# A helical minibinder against ubiquitin-conjugating enzyme E2 G2

Our target is ubiquitin-conjugating enzyme E2 G2, a eukaryotic protein that helps tag other proteins for degradation. The site is a stretch of strands bearing hydrophobic side chains, bordered by loops, helices and several glutamates.

Here is the target sequence: MAGTALKRLMAEYKQLTLNPPEGIVAGPVNEENFFEWEALIMGPEDTCFEGGVFPALLSFPSDYPLSPPKMKFTCDMFHPNIYPDGRVCISILHAPGDDPMGYESSAERWSPVQSVEKILLSVISMLAEPNDESGANVDASKMWREDREQFNRLAKKIVRKSLGL

The binder has 83 residues and meets the site with two helices. It starts as: MKKKDDDDDDDDDSDRKMIKRIRKIIDILYDFLKDSEDDDDKDEEDKEKKKHAKRILRMLEKLLMQLEQRQQRRRKKKLRKRQ

Modelled complex:
């Protein structure tokens, strides 16, 4: 059995429960399967995503933490580093040598010392300060670069949609 | 490497502010769910909206509990220092 992955995920869940990062809650969808988590990420204050409440799913491989999880938002998102179907595309979710977007050599990649907490903090950082390097959503990348006002208007629509307002 | 120090007053203020924001959202979600209760909606969009709201509510209540427990731990720690 892959008890190492399970032990690691249980320890990470305990840590996140005791000391949640600001605006983040995460844990297994049900405690009978620690390899599938749900997360809720509140939009950072003083950003275009402020006021949003964004649910996501994380799927962990059996060799975790050797390999990173996959992360997908389950609500509509409009962001350069999020595919239109919700899949999150940031460097920490990719090991060295798995570089689908040509991330900068200085960008932090996955390694076994990373954690779910660090992934979620990276997601908060990407929401607070979008960058156009990944191209996961070409329209969002272009708009972020060339029409920031329109980007902010669409982000506010996404925020309202996350709440059903 | 944990950079946490004993500067608990600033952390308590941040948690208090977040708890306030969360409670406001929880109230909105409860009102939504109460108003749409027992419509026997056959519209799949309405069912999905209710499902979404219930999921968000459950997760926000979990976060609220975690933040309140952290505040309690910090208050107990401060009380012990004075004793």
């Amino acid at each position: 059995m892959a008890g190492t992955a399970l032990k690691r995920l249980m320890a990470e869940y305990k840590q996140l429960t005791l000391n949640p990062p600001e605006g983040i809650v995460a844990g297994p969808v049900n405690e009978e399967n620690f390899f599938e988590w749900e997360a809720l990420i509140m939009g950072p204050e003083d950003t275009c995503f402020e006021g949003g409440v964004f649910p996501a799913l994380l799927s962990f491989p059996s060799d975790y933490p050797l390999s990173p999880p996959k992360m997908k938002f389950t609500c509509d998102m409009f962001h350069p580093n999020i595919y239109p179907d919700g899949r999150v595309c940031i460097s920490i979710l990719h090991a060295p040598g798995d570089d689908p977007m040509g991330y900068e050599s200085s960008a932090e990649r996955w390694s076994p010392v990373q954690s779910v907490e660090k992934i979620l903090l990276s997601v908060i950082s990407m929401l607070a300060e979008p960058n156009d390097e990944s191209g996961a959503n070409v329209d969002a990348s272009k708009m972020w670069r060339e029409d920031r006002e329109q980007f902010n208007r669409l982000a506010k629509k996404i925020v309202r949609k996350s709440l059903g307002l | 490497m944990k950079k946490k120090d004993d500067d608990d007053d600033d952390d308590d203020d941040s948690d208090r502010k977040m708890i306030k924001r969360i409670r406001k959202i929880i109230d909105i979600l409860y009102d939504f769910l109460k108003d749409s209760e027992d419509d026997d909606d056959k519209d799949e969009e309405d069912k999905e909206k209710k499902k979404h709201a219930k999921r968000i509510l459950r997760m926000l209540e979990k976060l609220l509990m975690q933040l309140e427990q952290r505040q309690q731990r910090r208050r107990k720690k401060k009380l012990r220092k004075r004793q």

Structures and outcomes alike are computed rather than measured, with each change judged by how a model rates the predicted interface. Every trial builds on the best design so far, which we call the parent sequence, and is compared with it.

## Helix 1 and the far end of helix 2

Trial 1 combines R21Y and R70M, and the prediction labels the pair strongly affinity-reducing. Binder R21, on helix 1, forms a salt bridge with target E45. Tyrosine gives that up, settling against target M42 and G51 and hydrogen bonding to the G51 backbone. On helix 2, methionine at 70 still touches target P20 but loses arginine's hydrogen bond to its backbone. Either polar loss could be responsible.

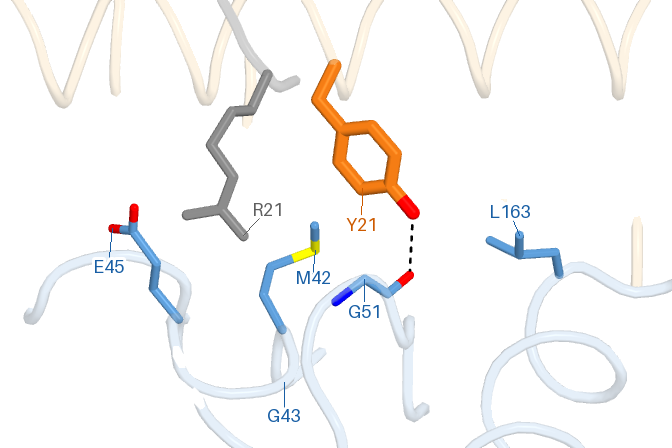
R21Y near target M42, E45 and G51, with the old side chain gray, the new one orange and target residues blue. Throughout, dashed lines are the polar contacts of just the one model drawn; the text goes by what most predictions agree on, which may be fewer bonds.

Trial 2, R21Y with R73A, is flagged as probably binding far more loosely than the parent sequence. Tyrosine again trades target E45 for M42 and G51, while alanine gives up binder R73's packing and backbone hydrogen bond with target L18. The missing salt bridge is a recurring suspect, though it is not isolated.

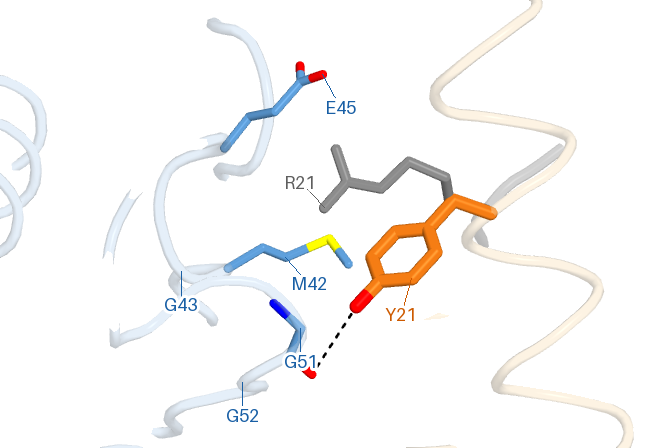
R21Y beside target M42, G43, E45 and G51.

In trial 3, following I22F and R73N, predicted affinity falls steeply. In the parent sequence, binder I22 rests on target M42 and binder R73 holds target L18. The variant cannot be placed reliably, so we have no new contacts to read. A phenyl ring may be too bulky here, or asparagine too short.

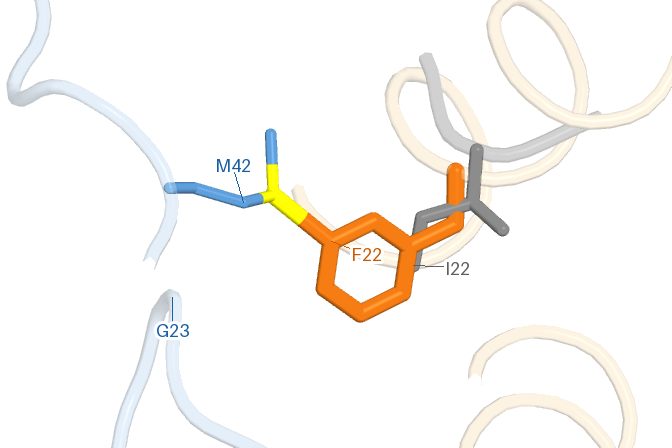
I22F with target G23 and M42.

For trial 4, the modeled complex suggests that K17R and I25V leave binding about unchanged. Neither lysine nor arginine at binder position 17 makes a lasting contact. Valine at 25 sits on target V53 as isoleucine does, so a slightly smaller branched side chain seems sufficient. We keep the parent sequence.

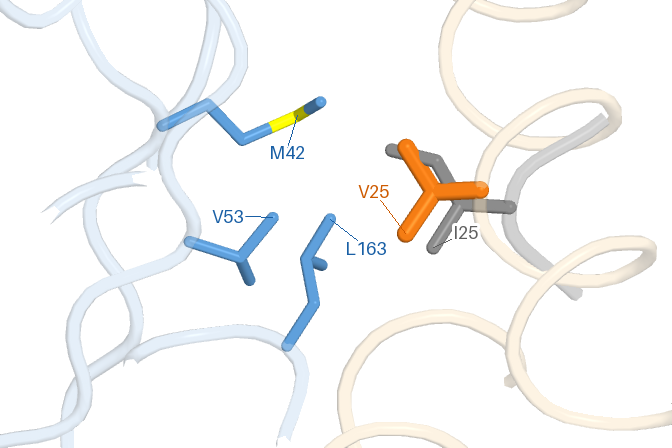
I25V among target M42, V53 and L163.

The K17N and R21N variant, trial 5, is predicted to be a much weaker binder. Both asparagines only graze target E45, and the salt bridge disappears. A short, neutral amide has neither arginine's reach nor its charge, which again points toward binder R21.

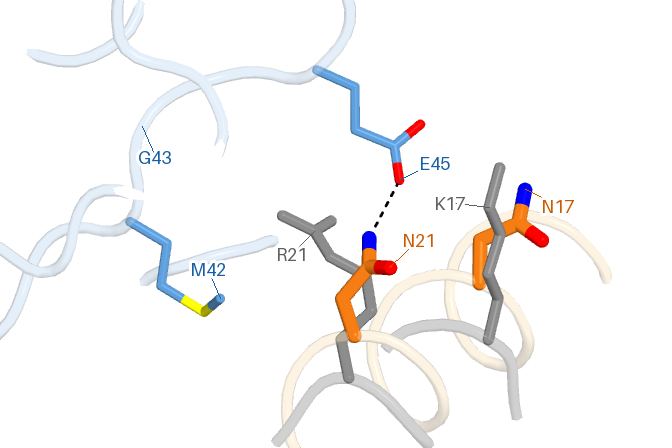
R21N and K17N near target M42, G43 and E45.

## Around target P20 and M42

Trial 6 brings K2G and L63A, and the computed verdict is strongly affinity-reducing. Binder K2 has no stable partner on the target, whereas binder L63 lies across target P20, G23, I24 and V25. The variant has no dependable bound arrangement. The likelier cause is alanine's inability to cover the surface that leucine fills.

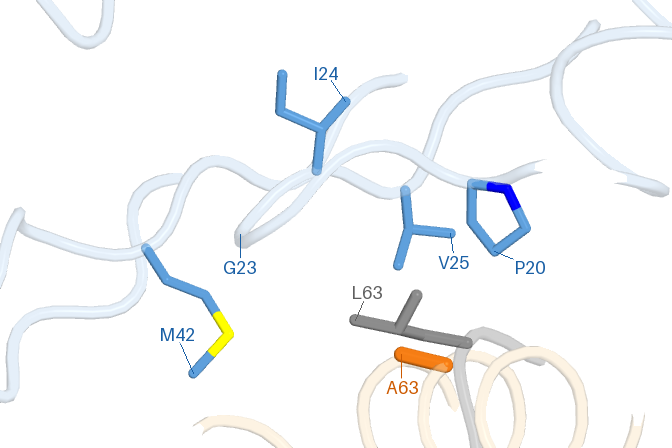
L63A against target P20, G23, I24 and V25.

Trial 7 pairs I22L with R70M, and we flag it as probably much looser in binding than the parent sequence. Binder I22 normally contacts target M42, and binder R70 bonds to the backbone of target P20; afterward, the binder's placement is uncertain. Leucine's different branching could matter, as could methionine's inability to donate that hydrogen bond. The starting design remains the parent sequence.

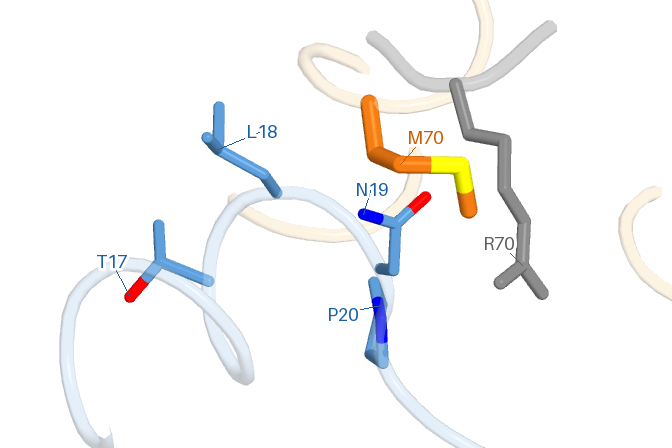
R70M beside target T17, L18, N19 and P20.

## The strands and the target's C-terminal end

In trial 8, following H52Y and L67V, predicted affinity increases. Binder H52 leans on target P55 and hydrogen bonds to the backbone of target S162. Tyrosine keeps both interactions and adds packing against target S162 and G164. Binder position 67 only brushes target P20, before and after.

Elsewhere, binder R21 gains a salt bridge with target E22 and contact with M42, and binder I56 reaches target L40. The larger aromatic ring is a plausible explanation, but the replacements arrive together, and we carry both forward.

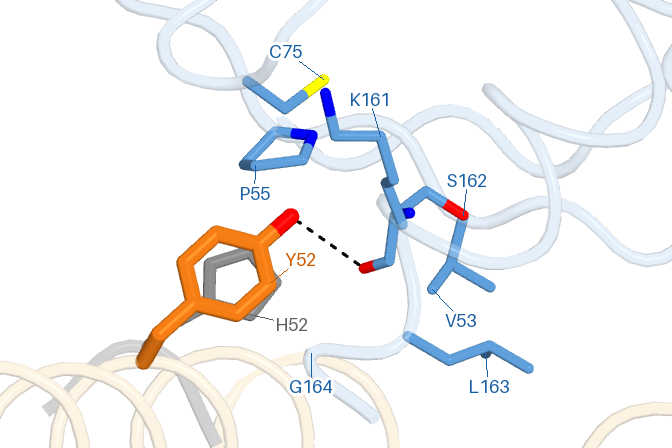
H52Y with target P55, S162, L163 and G164.

For trial 9, the modeled complex suggests that L29F and R55N tighten binding. Leucine at binder position 29 scarcely reaches target L163, while phenylalanine nestles against both L163 and V53. Binder R55, which in this parent sequence forms a salt bridge with target E38, becomes an asparagine that just skims it. Binder M59 and Q66 also shed some packing. Perhaps the added hydrophobic burial outweighs those losses. Both replacements join the parent sequence.

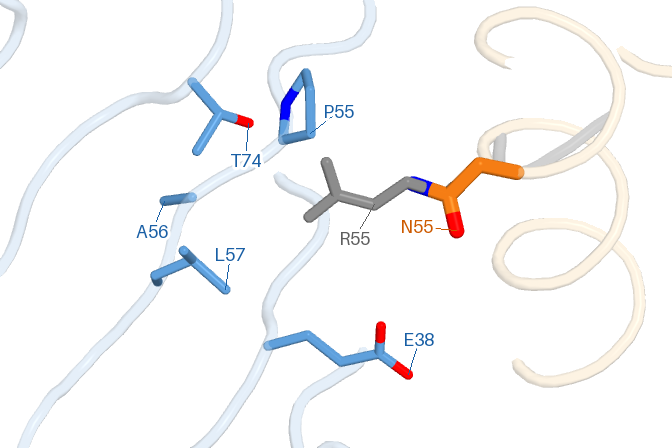
R55N near target E38, P55 and T74.

## Helix 2 along target T17 to V25

The S14R and Q66L variant, trial 10, is expected to bind much like the parent sequence. Arginine at 14 comes faintly into contact with target E22, where serine has no partner. Leucine at 66 keeps glutamine's contact with target T17 and adds P20, which binder L63 also regains. These extra contacts bring no evident benefit, and neither replacement is kept.

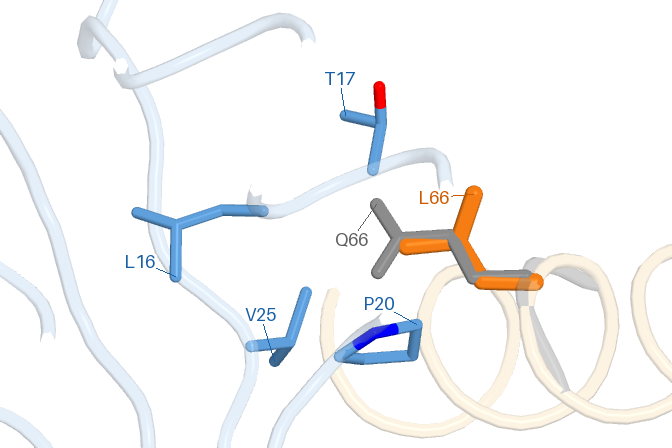
Q66L with target L16, T17, P20 and V25.

Trial 11, L63F with R70M, is annotated as affinity-reducing in the prediction. Phenylalanine retains leucine's contacts with target G23, I24 and V25 and adds M42. Methionine touches target N19 and P20 but lacks arginine's backbone hydrogen bond. Meanwhile, binder M18, I56 and K62 lose packing on target G23, V53 and V25, respectively. The ring may be displacing its neighbors, or the lost bond may be the cost.

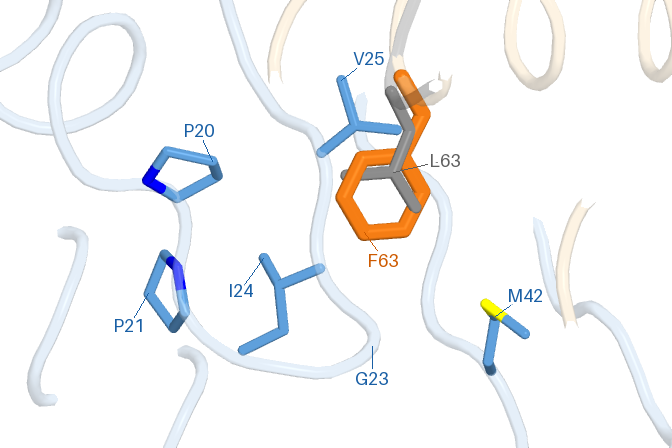
L63F against target G23, I24, V25 and M42.

## The rim and the central strands

Trial 12 makes I28L and R58Q, flagged as probably binding more loosely than the parent sequence. Binder position 28 has only a glancing contact with target L163 either way. Glutamine at 58, however, loses arginine's salt bridge with target E38 and finds no substitute, so the lost charge pair is the more likely explanation.

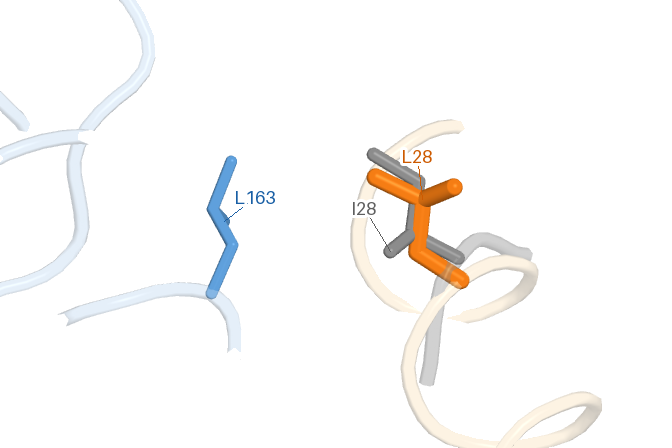
I28L beside target L163.

In trial 13, following E44A and Q66L, predicted affinity is roughly maintained. Binder position 44 has no settled contact as glutamate or alanine, and leucine at 66 lies on target T17 just as glutamine does. The interface is essentially the same, and the parent sequence stays.

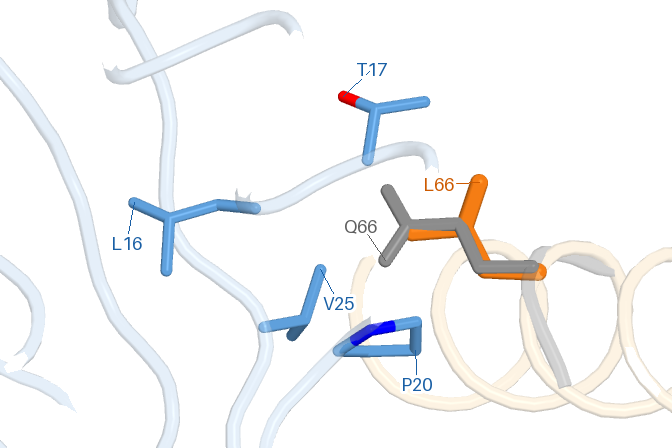
Q66L near target T17 and P20.

For trial 14, the modeled complex suggests that A53L and Q66L make little difference to binding. Binder position 66 stays on target T17, and position 53, previously out of contact, now brushes target L163 and G164. Binder F32 gains packing on target G164 and L165, and binder K49 bonds to the G164 backbone, but binder Y52 lets go of target S162. The gains and losses may cancel, and we keep neither replacement.

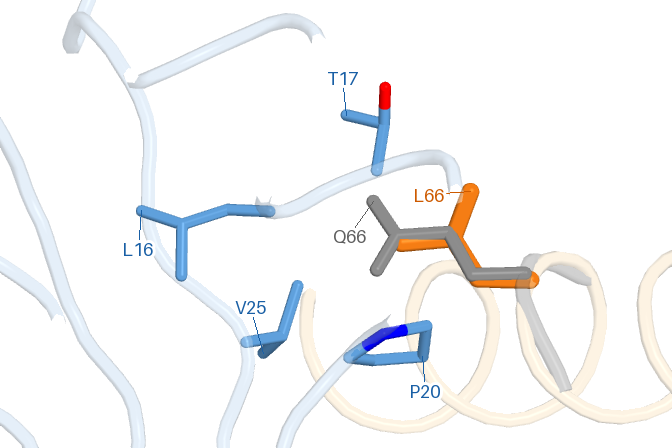
Q66L alongside target L16, T17, P20 and V25.

The K17R and L60H variant, trial 15, is predicted to bind far more weakly than the parent sequence. Beforehand, binder K17 has no steady contact and binder L60 presses on target L40; afterward, no trustworthy pose emerges. Since K17R appears tolerated in trial 4, suspicion falls on placing polar histidine against a hydrophobic patch.

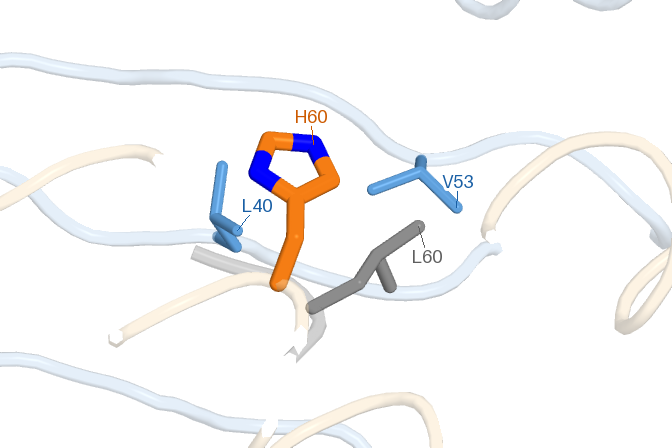
L60H with target L40 and V53.

Trial 16 combines S36L and Q66L, and the computed verdict is about affinity-neutral. Binder position 36 stays clear of the target, and position 66 again keeps target T17. Binder I28 and F32 pick up target L163 and G164, respectively, while binder R73 loses its packing on target L18, perhaps an even exchange. The parent sequence stands.

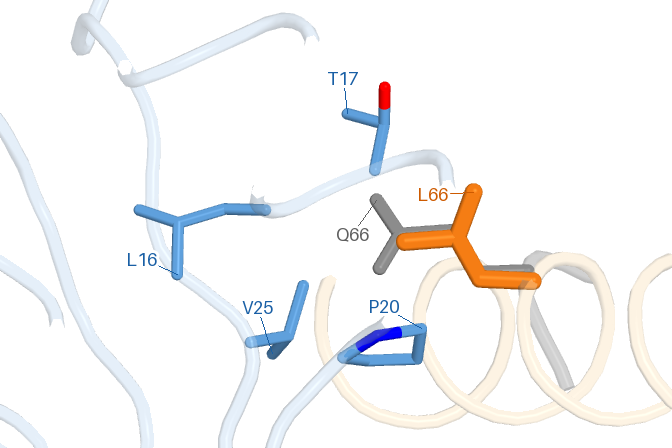
Q66L shown with target T17, P20 and V25.

## What this target wants

The best design overall comes from trial 9 and carries H52Y, L67V, L29F and R55N. It is predicted to bind better than the start, with a confidently modeled interface.

Its sequence is: MKKKDDDDDDDDDSDRKMIKRIRKIIDIFYDFLKDSEDDDDKDEEDKEKKKYAKNILRMLEKLLMQVEQRQQRRRKKKLRKRQ

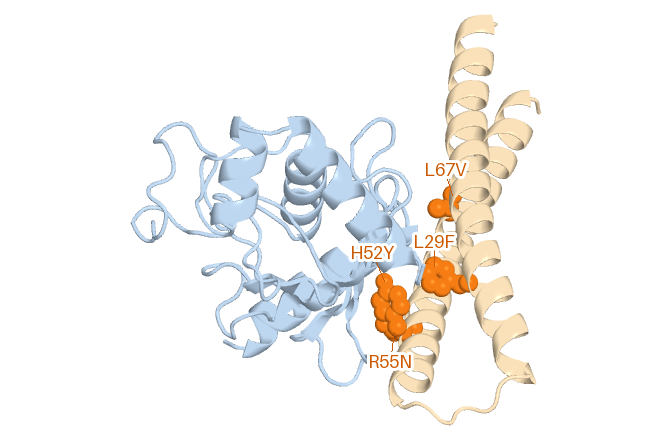
The whole final complex, with the target pale blue, the binder pale orange and side chains that differ from the start as orange spheres.

So what do the predictions favor? First comes a closely fitted hydrophobic center: binder M18 and I22 on target M42, binder I25, I56, M59 and L60 across target L40 and V53, and binder L63 over target G23 to V25. Toward the target's C-terminal end, they favor aromatic F29 and Y52 in the binder, although each arrives with a companion replacement.

Around that center, they favor arginines: binder R21 for target E22 and E45, binder R58 for target E38, and binder R70 and R73 for the backbone of target P20 and L18. The binder appears to tolerate valine at 25 and leucine at 66, without gain.

Bearing in mind that every trial changes two residues, the predictions advise against removing those arginines, reshaping binder I22, shrinking or enlarging binder L63, or putting a polar side chain at binder position 60.